# Binding a DUF2147 domain-containing protein with a helical minibinder

How can a small helical protein cover exposed aromatic rings while also accommodating the charged side chains and backbone groups between them? That is the problem posed by this site on a DUF2147 domain-containing protein from candidate-phyla bacteria. All structures and binding outcomes here are computed predictions, and none comes from an experiment.

Target sequence: MLLGTAILFLSFPAGAKSNSPAGSWKTIDDKTGEPKGVVEIWEEKGVLYGKIIETVEKPKDGKPKICDKCEGALKNAPILGLRIIWNLKKDGSEWNGGWILDPDNGKIYRAKMSLLNDGSELEVRGYIGFSFIGRSQVWKRVE

Starting binder: QEEEEIDNVTLEEMKEELEEWFKEYRDVEEMLEENEDDEVTVEILEQMLKQLQKDFVVMLQRIREKIRRLQQ

Structure prediction before any mutation:
């Protein structure tokens, strides 16, 4: 009954500078540069995970947006709440060794992340094979 | 653009990324064992293994091309 009490009392200012990708991040559409949503990144025992917590596009006809290109258990999963980042671990100045799901095409890419601008921005790189074969985005921390 | 990028990367750097690949592959295998009772997690991890296997093929192709360019 009082399950969230301790968690609810531990609020931190949004947009505070940090040495970790943990937190909430405004994402962009690679092709248009326009806002796409918000991803929450959290840490469990030194490992980072992330999920979509907001989308700019609203549900059509009362139906939530879904990952219709995802495979298996994620097929047709709602985009809101979809876990898209797994297994990132700190390795020097970056976080790597994990992967990211692109809900637009349902594909999983290996991922690396680096903090920019004193932790207010996050460079997210998804790639296939070697890290130089890929694309980067810069996400902005929710203030 | 890819050909220019492969000329700017060393074989040593490619070897280091291969070592990261093997570590990632082992990590996913361990996660599969730890989560064998969670069907959703198992399916996600199996998709990641499949992607890692595809990545490995790409990595080998690029190493072969790098070696070929160094022999010219």
């Amino acid at each position: 009954m009082l399950l969230g009490t301790a968690i609810l009392f531990l609020s931190f200012p949004a947009g505070a500078k940090s040495n970790s990708p943990a937190g909430s991040w405004k994402t962009i559409d690679d092709k248009t540069g326009e806002p796409k949503g918000v991803v929450e990144i959290w840490e469990e025992k030194g490992v980072l995970y992330g999920k979509i917590i907001e989308t700019v596009e609203k549900p059509k006809d009362g139906k939530p947006k879904i990952c219709d290109k995802c495979e298996g258990a994620l097929k047709n999963a709602p985009i809101l709440g979809l876990r898209i980042i797994w297994n990132l671990k700190k390795d020097g100045s970056e976080w790597n060794g994990g992967w990211i799901l692109d809900p637009d095409n349902g594909k999983i890419y290996r991922a690396k992340m680096s903090l920019l601008n004193d932790g207010s921005e996050l460079e997210v790189r998804g790639y296939i094979g070697f890290s130089f074969i890929g694309r980067s985005q810069v996400w902005k921390r929710v203030e | 653009q890819e050909e220019e990028e492969i000329d700017n990367v060393t074989l040593e750097e490619m070897k280091e990324e291969l070592e990261e690949w093997f570590k990632e592959y082992r990590d996913v295998e361990e996660m599969l064992e730890e989560n064998e009772d969670d069907e959703v997690t198992v399916e996600i991890l199996e998709q990641m293994l499949k992607q890692l296997q595809k990545d490995f093929v790409v990595m080998l192709q690029r190493i072969r091309e790098k070696i070929r360019r160094l022999q010219q």

Helices 2 and 3 of the binder lie across the target's strands and adjoining loops. Residues belong to the binder unless marked as the target's. Each mutant is made from the current lead, initially the starting binder.

## The two main helices

What do E17->K, E24->Q, L45->A and M59->F do together?

Prediction: They are predicted to impair binding. Position 17 loses its hydrogen bonds to target S131, position 24 loses its salt bridge to target R110, and the binder shifts. F59 keeps contact with target F130 but not G129. No single mutation can be blamed.

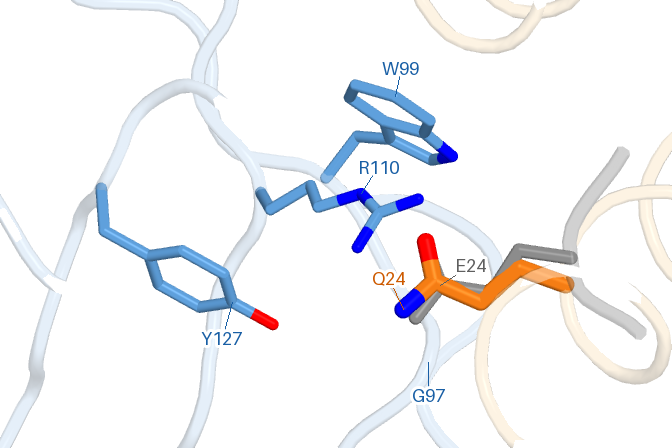
E24->Q beside target G97, W99, R110 and Y127, with the old side chain gray, the new one orange and target residues blue. These views use one predicted model apiece and draw its polar contacts as dashes; the text goes by what most predictions agree on, which may be fewer bonds.

How does E24->N fare alone?

Prediction: It is predicted to improve binding, and this mutant becomes the current lead. N24 still rests against target G97 but gives up the salt bridge to target R110. Q51 and L52 now meet target W99, while M31 moves from that ring to target N87. The shorter, neutral side chain may let the helices settle better.

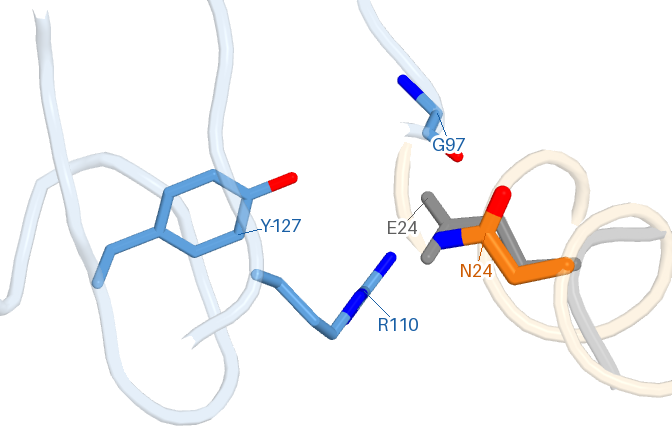
E24->N with target G97, R110 and Y127.

What follows from E17->Q, V40->M, M48->W and Q51->Y?

Prediction: This set is predicted to diminish binding. Q17 preserves the hydrogen bonds to target S131, and W48 adds contact with target I108. However, Y51 leaves target W99, M40 only grazes target A73, and E43 loses its backbone hydrogen bond there. Added bulk may disturb the fit.

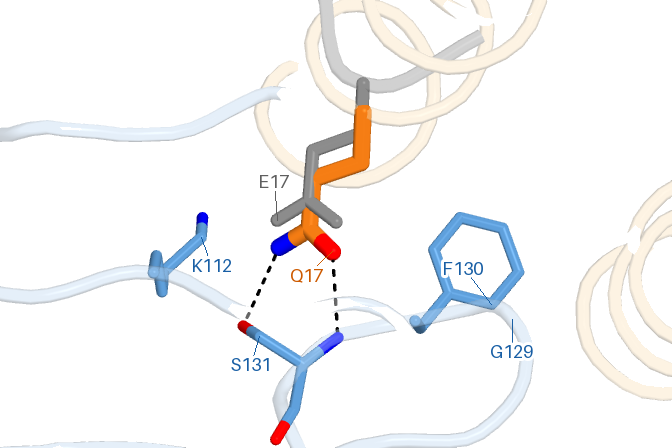
E17->Q with target K112, G129, F130 and S131.

What is the effect of D27->A?

Prediction: The mutation is predicted to impair binding. Alanine cannot form the salt bridge that D27 makes with target K89, a likely cause of the loss.

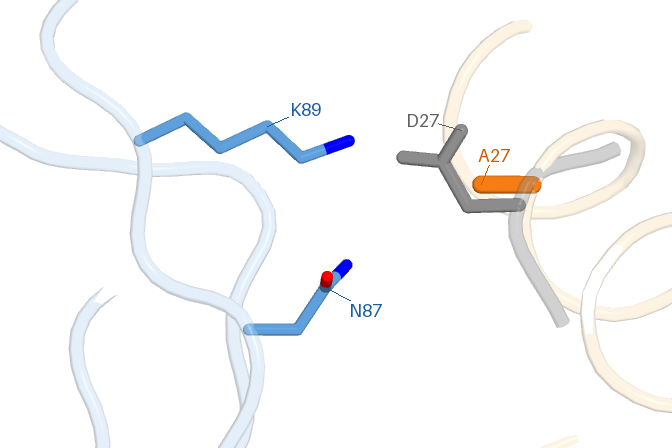
D27->A with target N87 and K89.

How do E5->D, E20->R, W21->I and R62->Y affect the design?

Prediction: They are predicted to diminish binding sharply. Position 5 lets go of target F132, I21 scarcely reaches target R110 where tryptophan lay against it, and Y62 loses target I133. R20 also brings positive charge near target R110. Any of these could contribute.

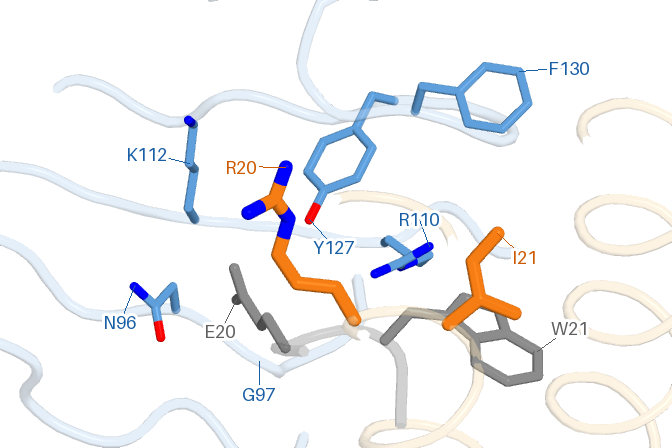
E20->R and W21->I with target N96, G97, R110, K112, Y127 and F130.

## The face of helix 3

What happens with M48->K, L52->P, M59->F and R62->N?

Prediction: The combination is predicted to impair binding severely. No reliable bound arrangement emerges, so new contacts cannot be read. Proline within a helix and a charge facing target W86 and W99 are plausible liabilities.

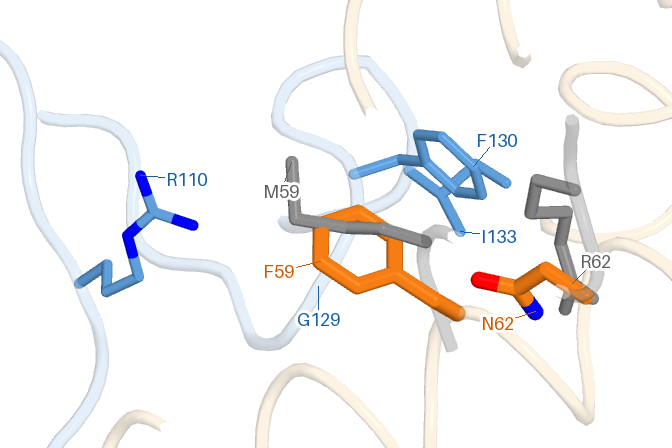
M59->F and R62->N with target R110, G129, F130 and I133.

What does D55->E do?

Prediction: It is predicted to leave binding about the same, and the current lead keeps D55. Glutamate retains the salt bridge to target R110, the contacts with target I128 and G129, and the hydrogen bond to that glycine's backbone. There appears to be room for a slightly longer acid.

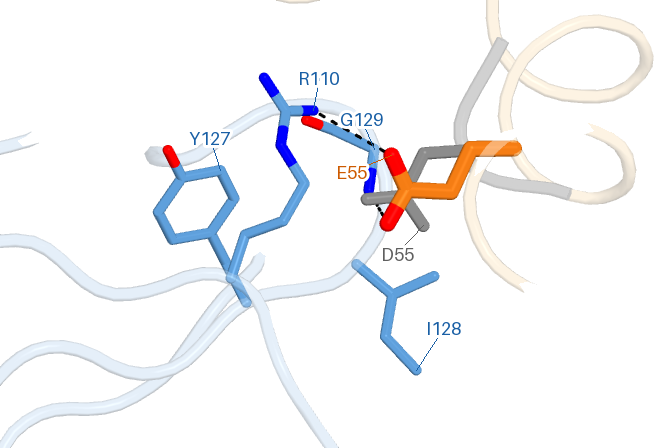
D55->E with target R110, Y127, I128 and G129.

How do V28->I, I44->F, Q47->Y and D55->I fare together?

Prediction: They are predicted to diminish binding greatly. I55 has neither the salt bridge to target R110 nor the hydrogen bond to target G129. F44 and Y47 both touch target L74, but hydrogen bonds to the backbone of target E71 and A73 disappear. Nonpolar contact seems a poor substitute for these polar links, though no mutation is isolated.

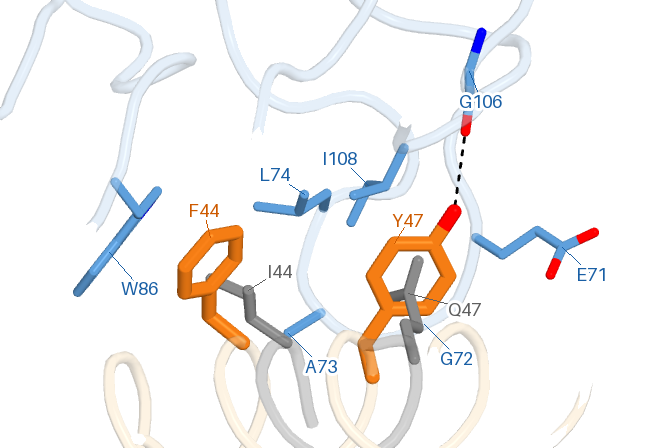
Q47->Y and I44->F with target E71, G72, A73, L74, W86, G106 and I108.

What about D55->Y alone?

Prediction: Tyrosine is predicted to impair binding severely. The binder can no longer be placed with confidence. A bulky, neutral ring presumably cannot replace the acid between target R110 and G129.

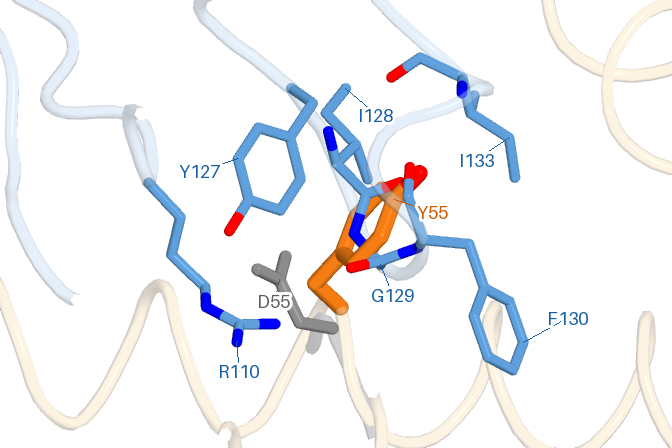
D55->Y, laid onto the earlier design's pose, with target R110, Y127, I128, G129, F130 and I133.

## Around target R110 and the target's F130 loop

What comes of E20->H?

Prediction: Predicted binding is essentially unchanged, so E20 stays. Glutamate lies against target N96, whereas histidine only brushes target D91, N96 and R110. The original contact appears dispensable.

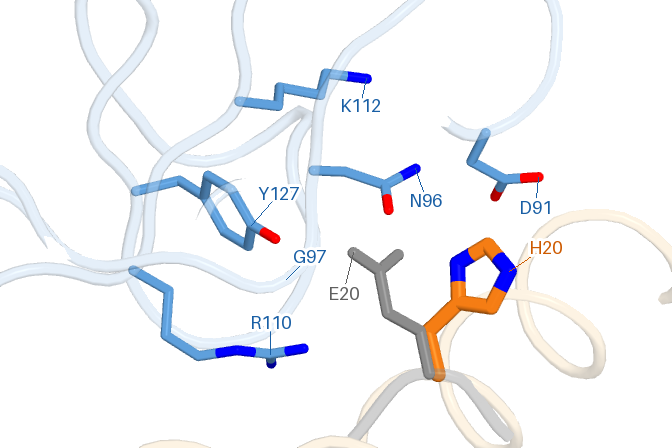
E20->H with target D91, N96, G97, R110, K112 and Y127.

How does the design respond to M59->Y?

Prediction: The mutation is predicted to diminish binding sharply. Tyrosine keeps methionine's contacts with target G129 and F130, and adds hydrogen bonds to target R110 and the target G129 backbone. Yet I63 loses target F130. The rigid ring may spoil neighboring packing, at a cost the new bonds do not repay.

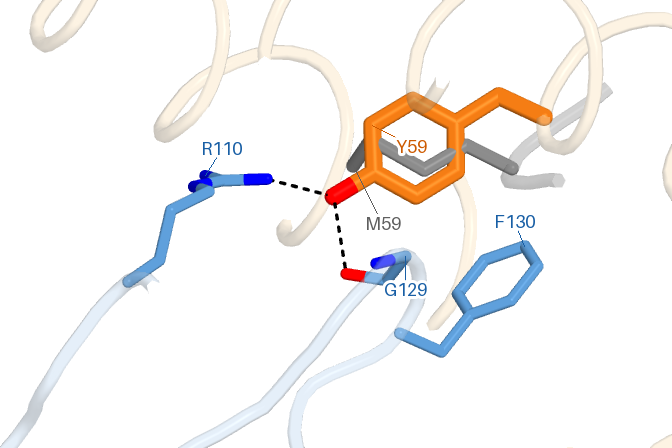
M59->Y with target R110, G129 and F130.

What results from M14->F, M31->R, V40->I and E43->V?

Prediction: Together they are predicted to impair binding greatly. F14 gains target F132 and R31 hydrogen-bonds to target N87. Meanwhile, I40 and V43 hardly reach target A73, the hydrogen bond to its backbone vanishes, E5 loses target F132 and V28 loses target W99. These losses may outweigh the gains.

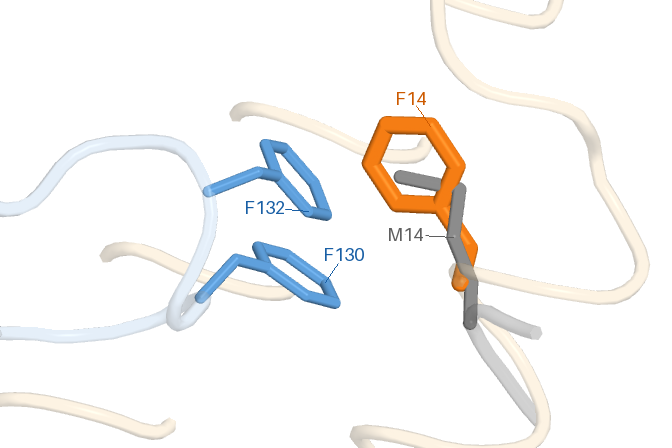
M14->F with target F130 and F132.

What is the effect of E17->D?

Prediction: It is predicted to diminish binding greatly. Aspartate still touches target F130 and hydrogen-bonds to target S131. Elsewhere, Q51 loses target W99 and E20 gains a hydrogen bond to target Y127. The contacts do not explain so large a drop.

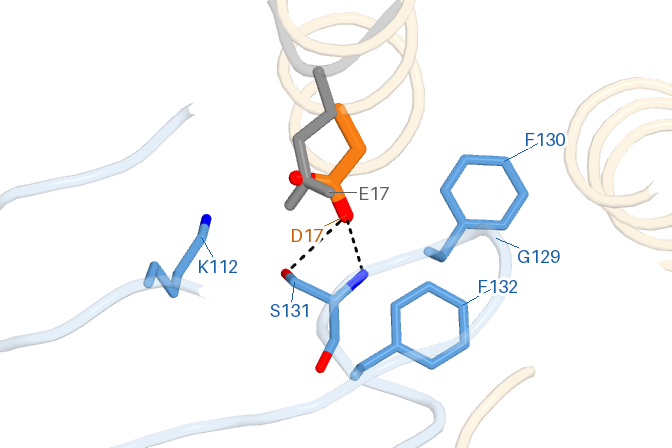
E17->D with target K112, G129, F130, S131 and F132.

How does E20->I fare?

Prediction: Isoleucine is predicted to impair binding. Contact with target N96 becomes marginal and M31 leaves target N87, although N24 and D27 gain hydrogen bonds. Since histidine is tolerated here, the branched shape is a likelier cause than the lost charge.

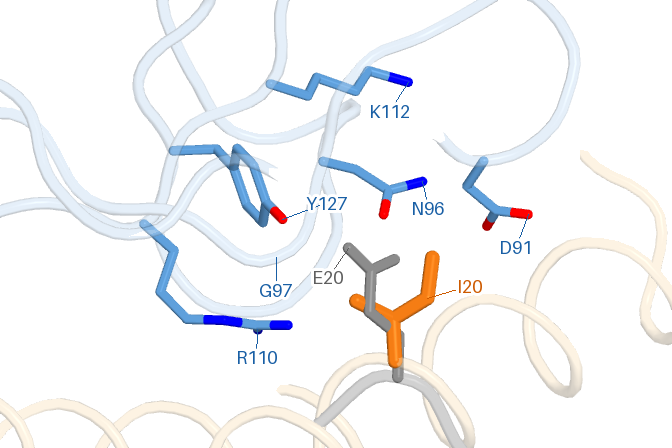
E20->I with target D91, N96, G97, R110, K112 and Y127.

What do E17->D, V40->P, Q47->R and L52->M do as a set?

Prediction: They are predicted to impair binding severely. The modelled complex is too uncertain to supply contacts. E17->D is unfavorable by itself, so the other mutations cannot be judged.

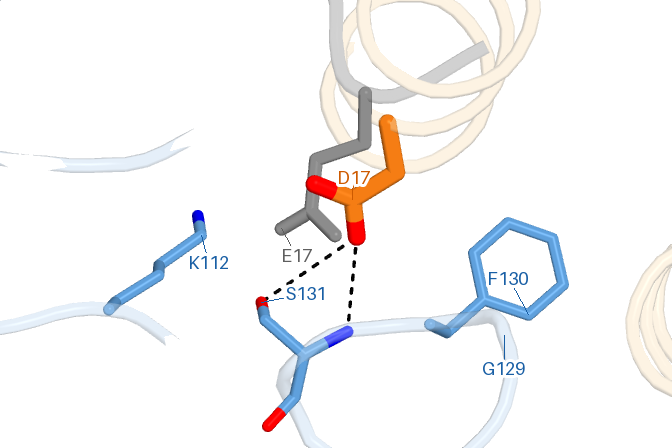
E17->D with target K112, G129, F130 and S131.

What happens with D55->F?

Prediction: Phenylalanine is predicted to diminish binding sharply. It touches target I128 but loses the salt bridge to target R110 and the hydrogen bond to target G129. This supports the inference that position 55 suits an acid.

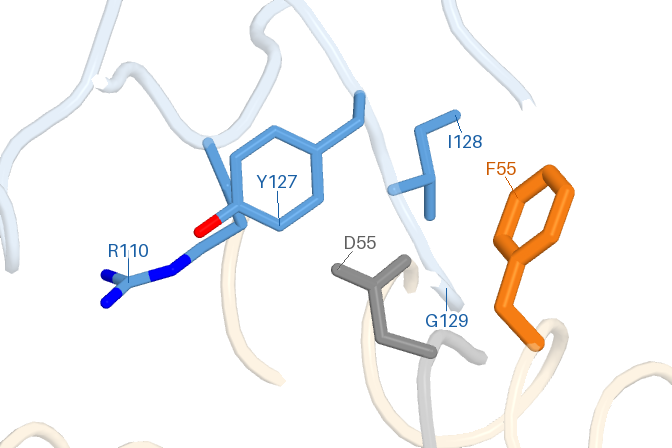
D55->F with target R110, Y127, I128 and G129.

How do I6->L, N8->K, E20->A and N35->P affect the design?

Prediction: They are predicted to boost binding, and this mutant becomes the current lead. L6 settles against target F132, which I6 only grazed, and A20 gives up target N96. K8 and P35 make no lasting target contact, but E39 gains a salt bridge to target R83, perhaps because proline reshapes the binder's loop. The gain comes despite V28 losing target W99, V40 losing target A73 and D37 nearing the like-charged target E44. Credit belongs to the set as a whole.

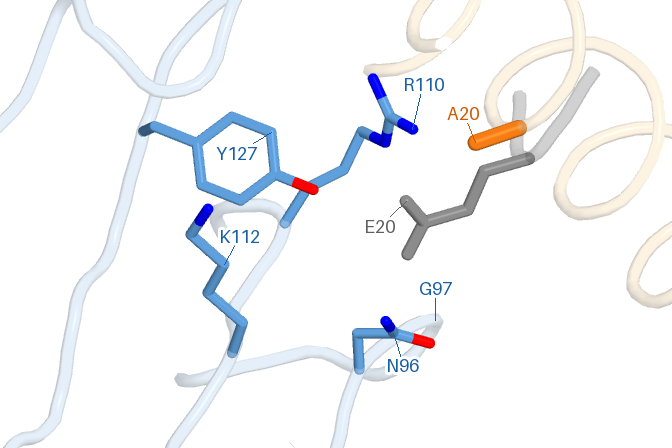
E20->A with target N96, G97, R110, K112 and Y127.

## The whole interface

The best design carries I6->L, N8->K, E20->A, E24->N and N35->P, which together are predicted to improve binding greatly over the start.

Final binder: QEEEELDKVTLEEMKEELEAWFKNYRDVEEMLEEPEDDEVTVEILEQMLKQLQKDFVVMLQRIREKIRRLQQ

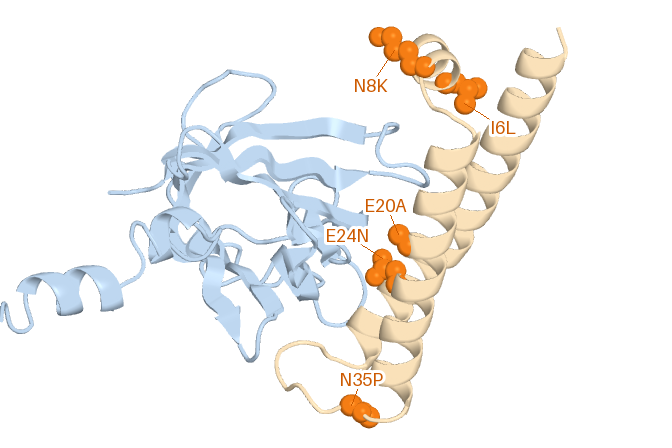
The final complex, with the target pale blue, the binder pale orange and side chains that differ from the start as orange spheres.

The predictions favor a binder that covers the target's aromatic rings with mostly aliphatic side chains: L6 and V9 on target F132, M14, M59 and I63 on target F130, and I44, M48 and L52 over target W86 and W99. Of these, only position 59 is varied alone, and it prefers methionine to tyrosine.

At the polar positions, they favor glutamate at 17 beside target S131, asparagine over glutamate at 24, aspartate over alanine at 27, and either acid at 55 beside target G129. Salt bridges may not be the whole reason, since those of D27 and D55 are not seen in the final model. E43's hydrogen bond to target A73 also looks worth keeping, on evidence from combined mutations only.

The predictions argue against aromatic rings at 55, tyrosine at 59, a shortened acid at 17 and isoleucine at 20, even where such a change adds hydrogen bonds.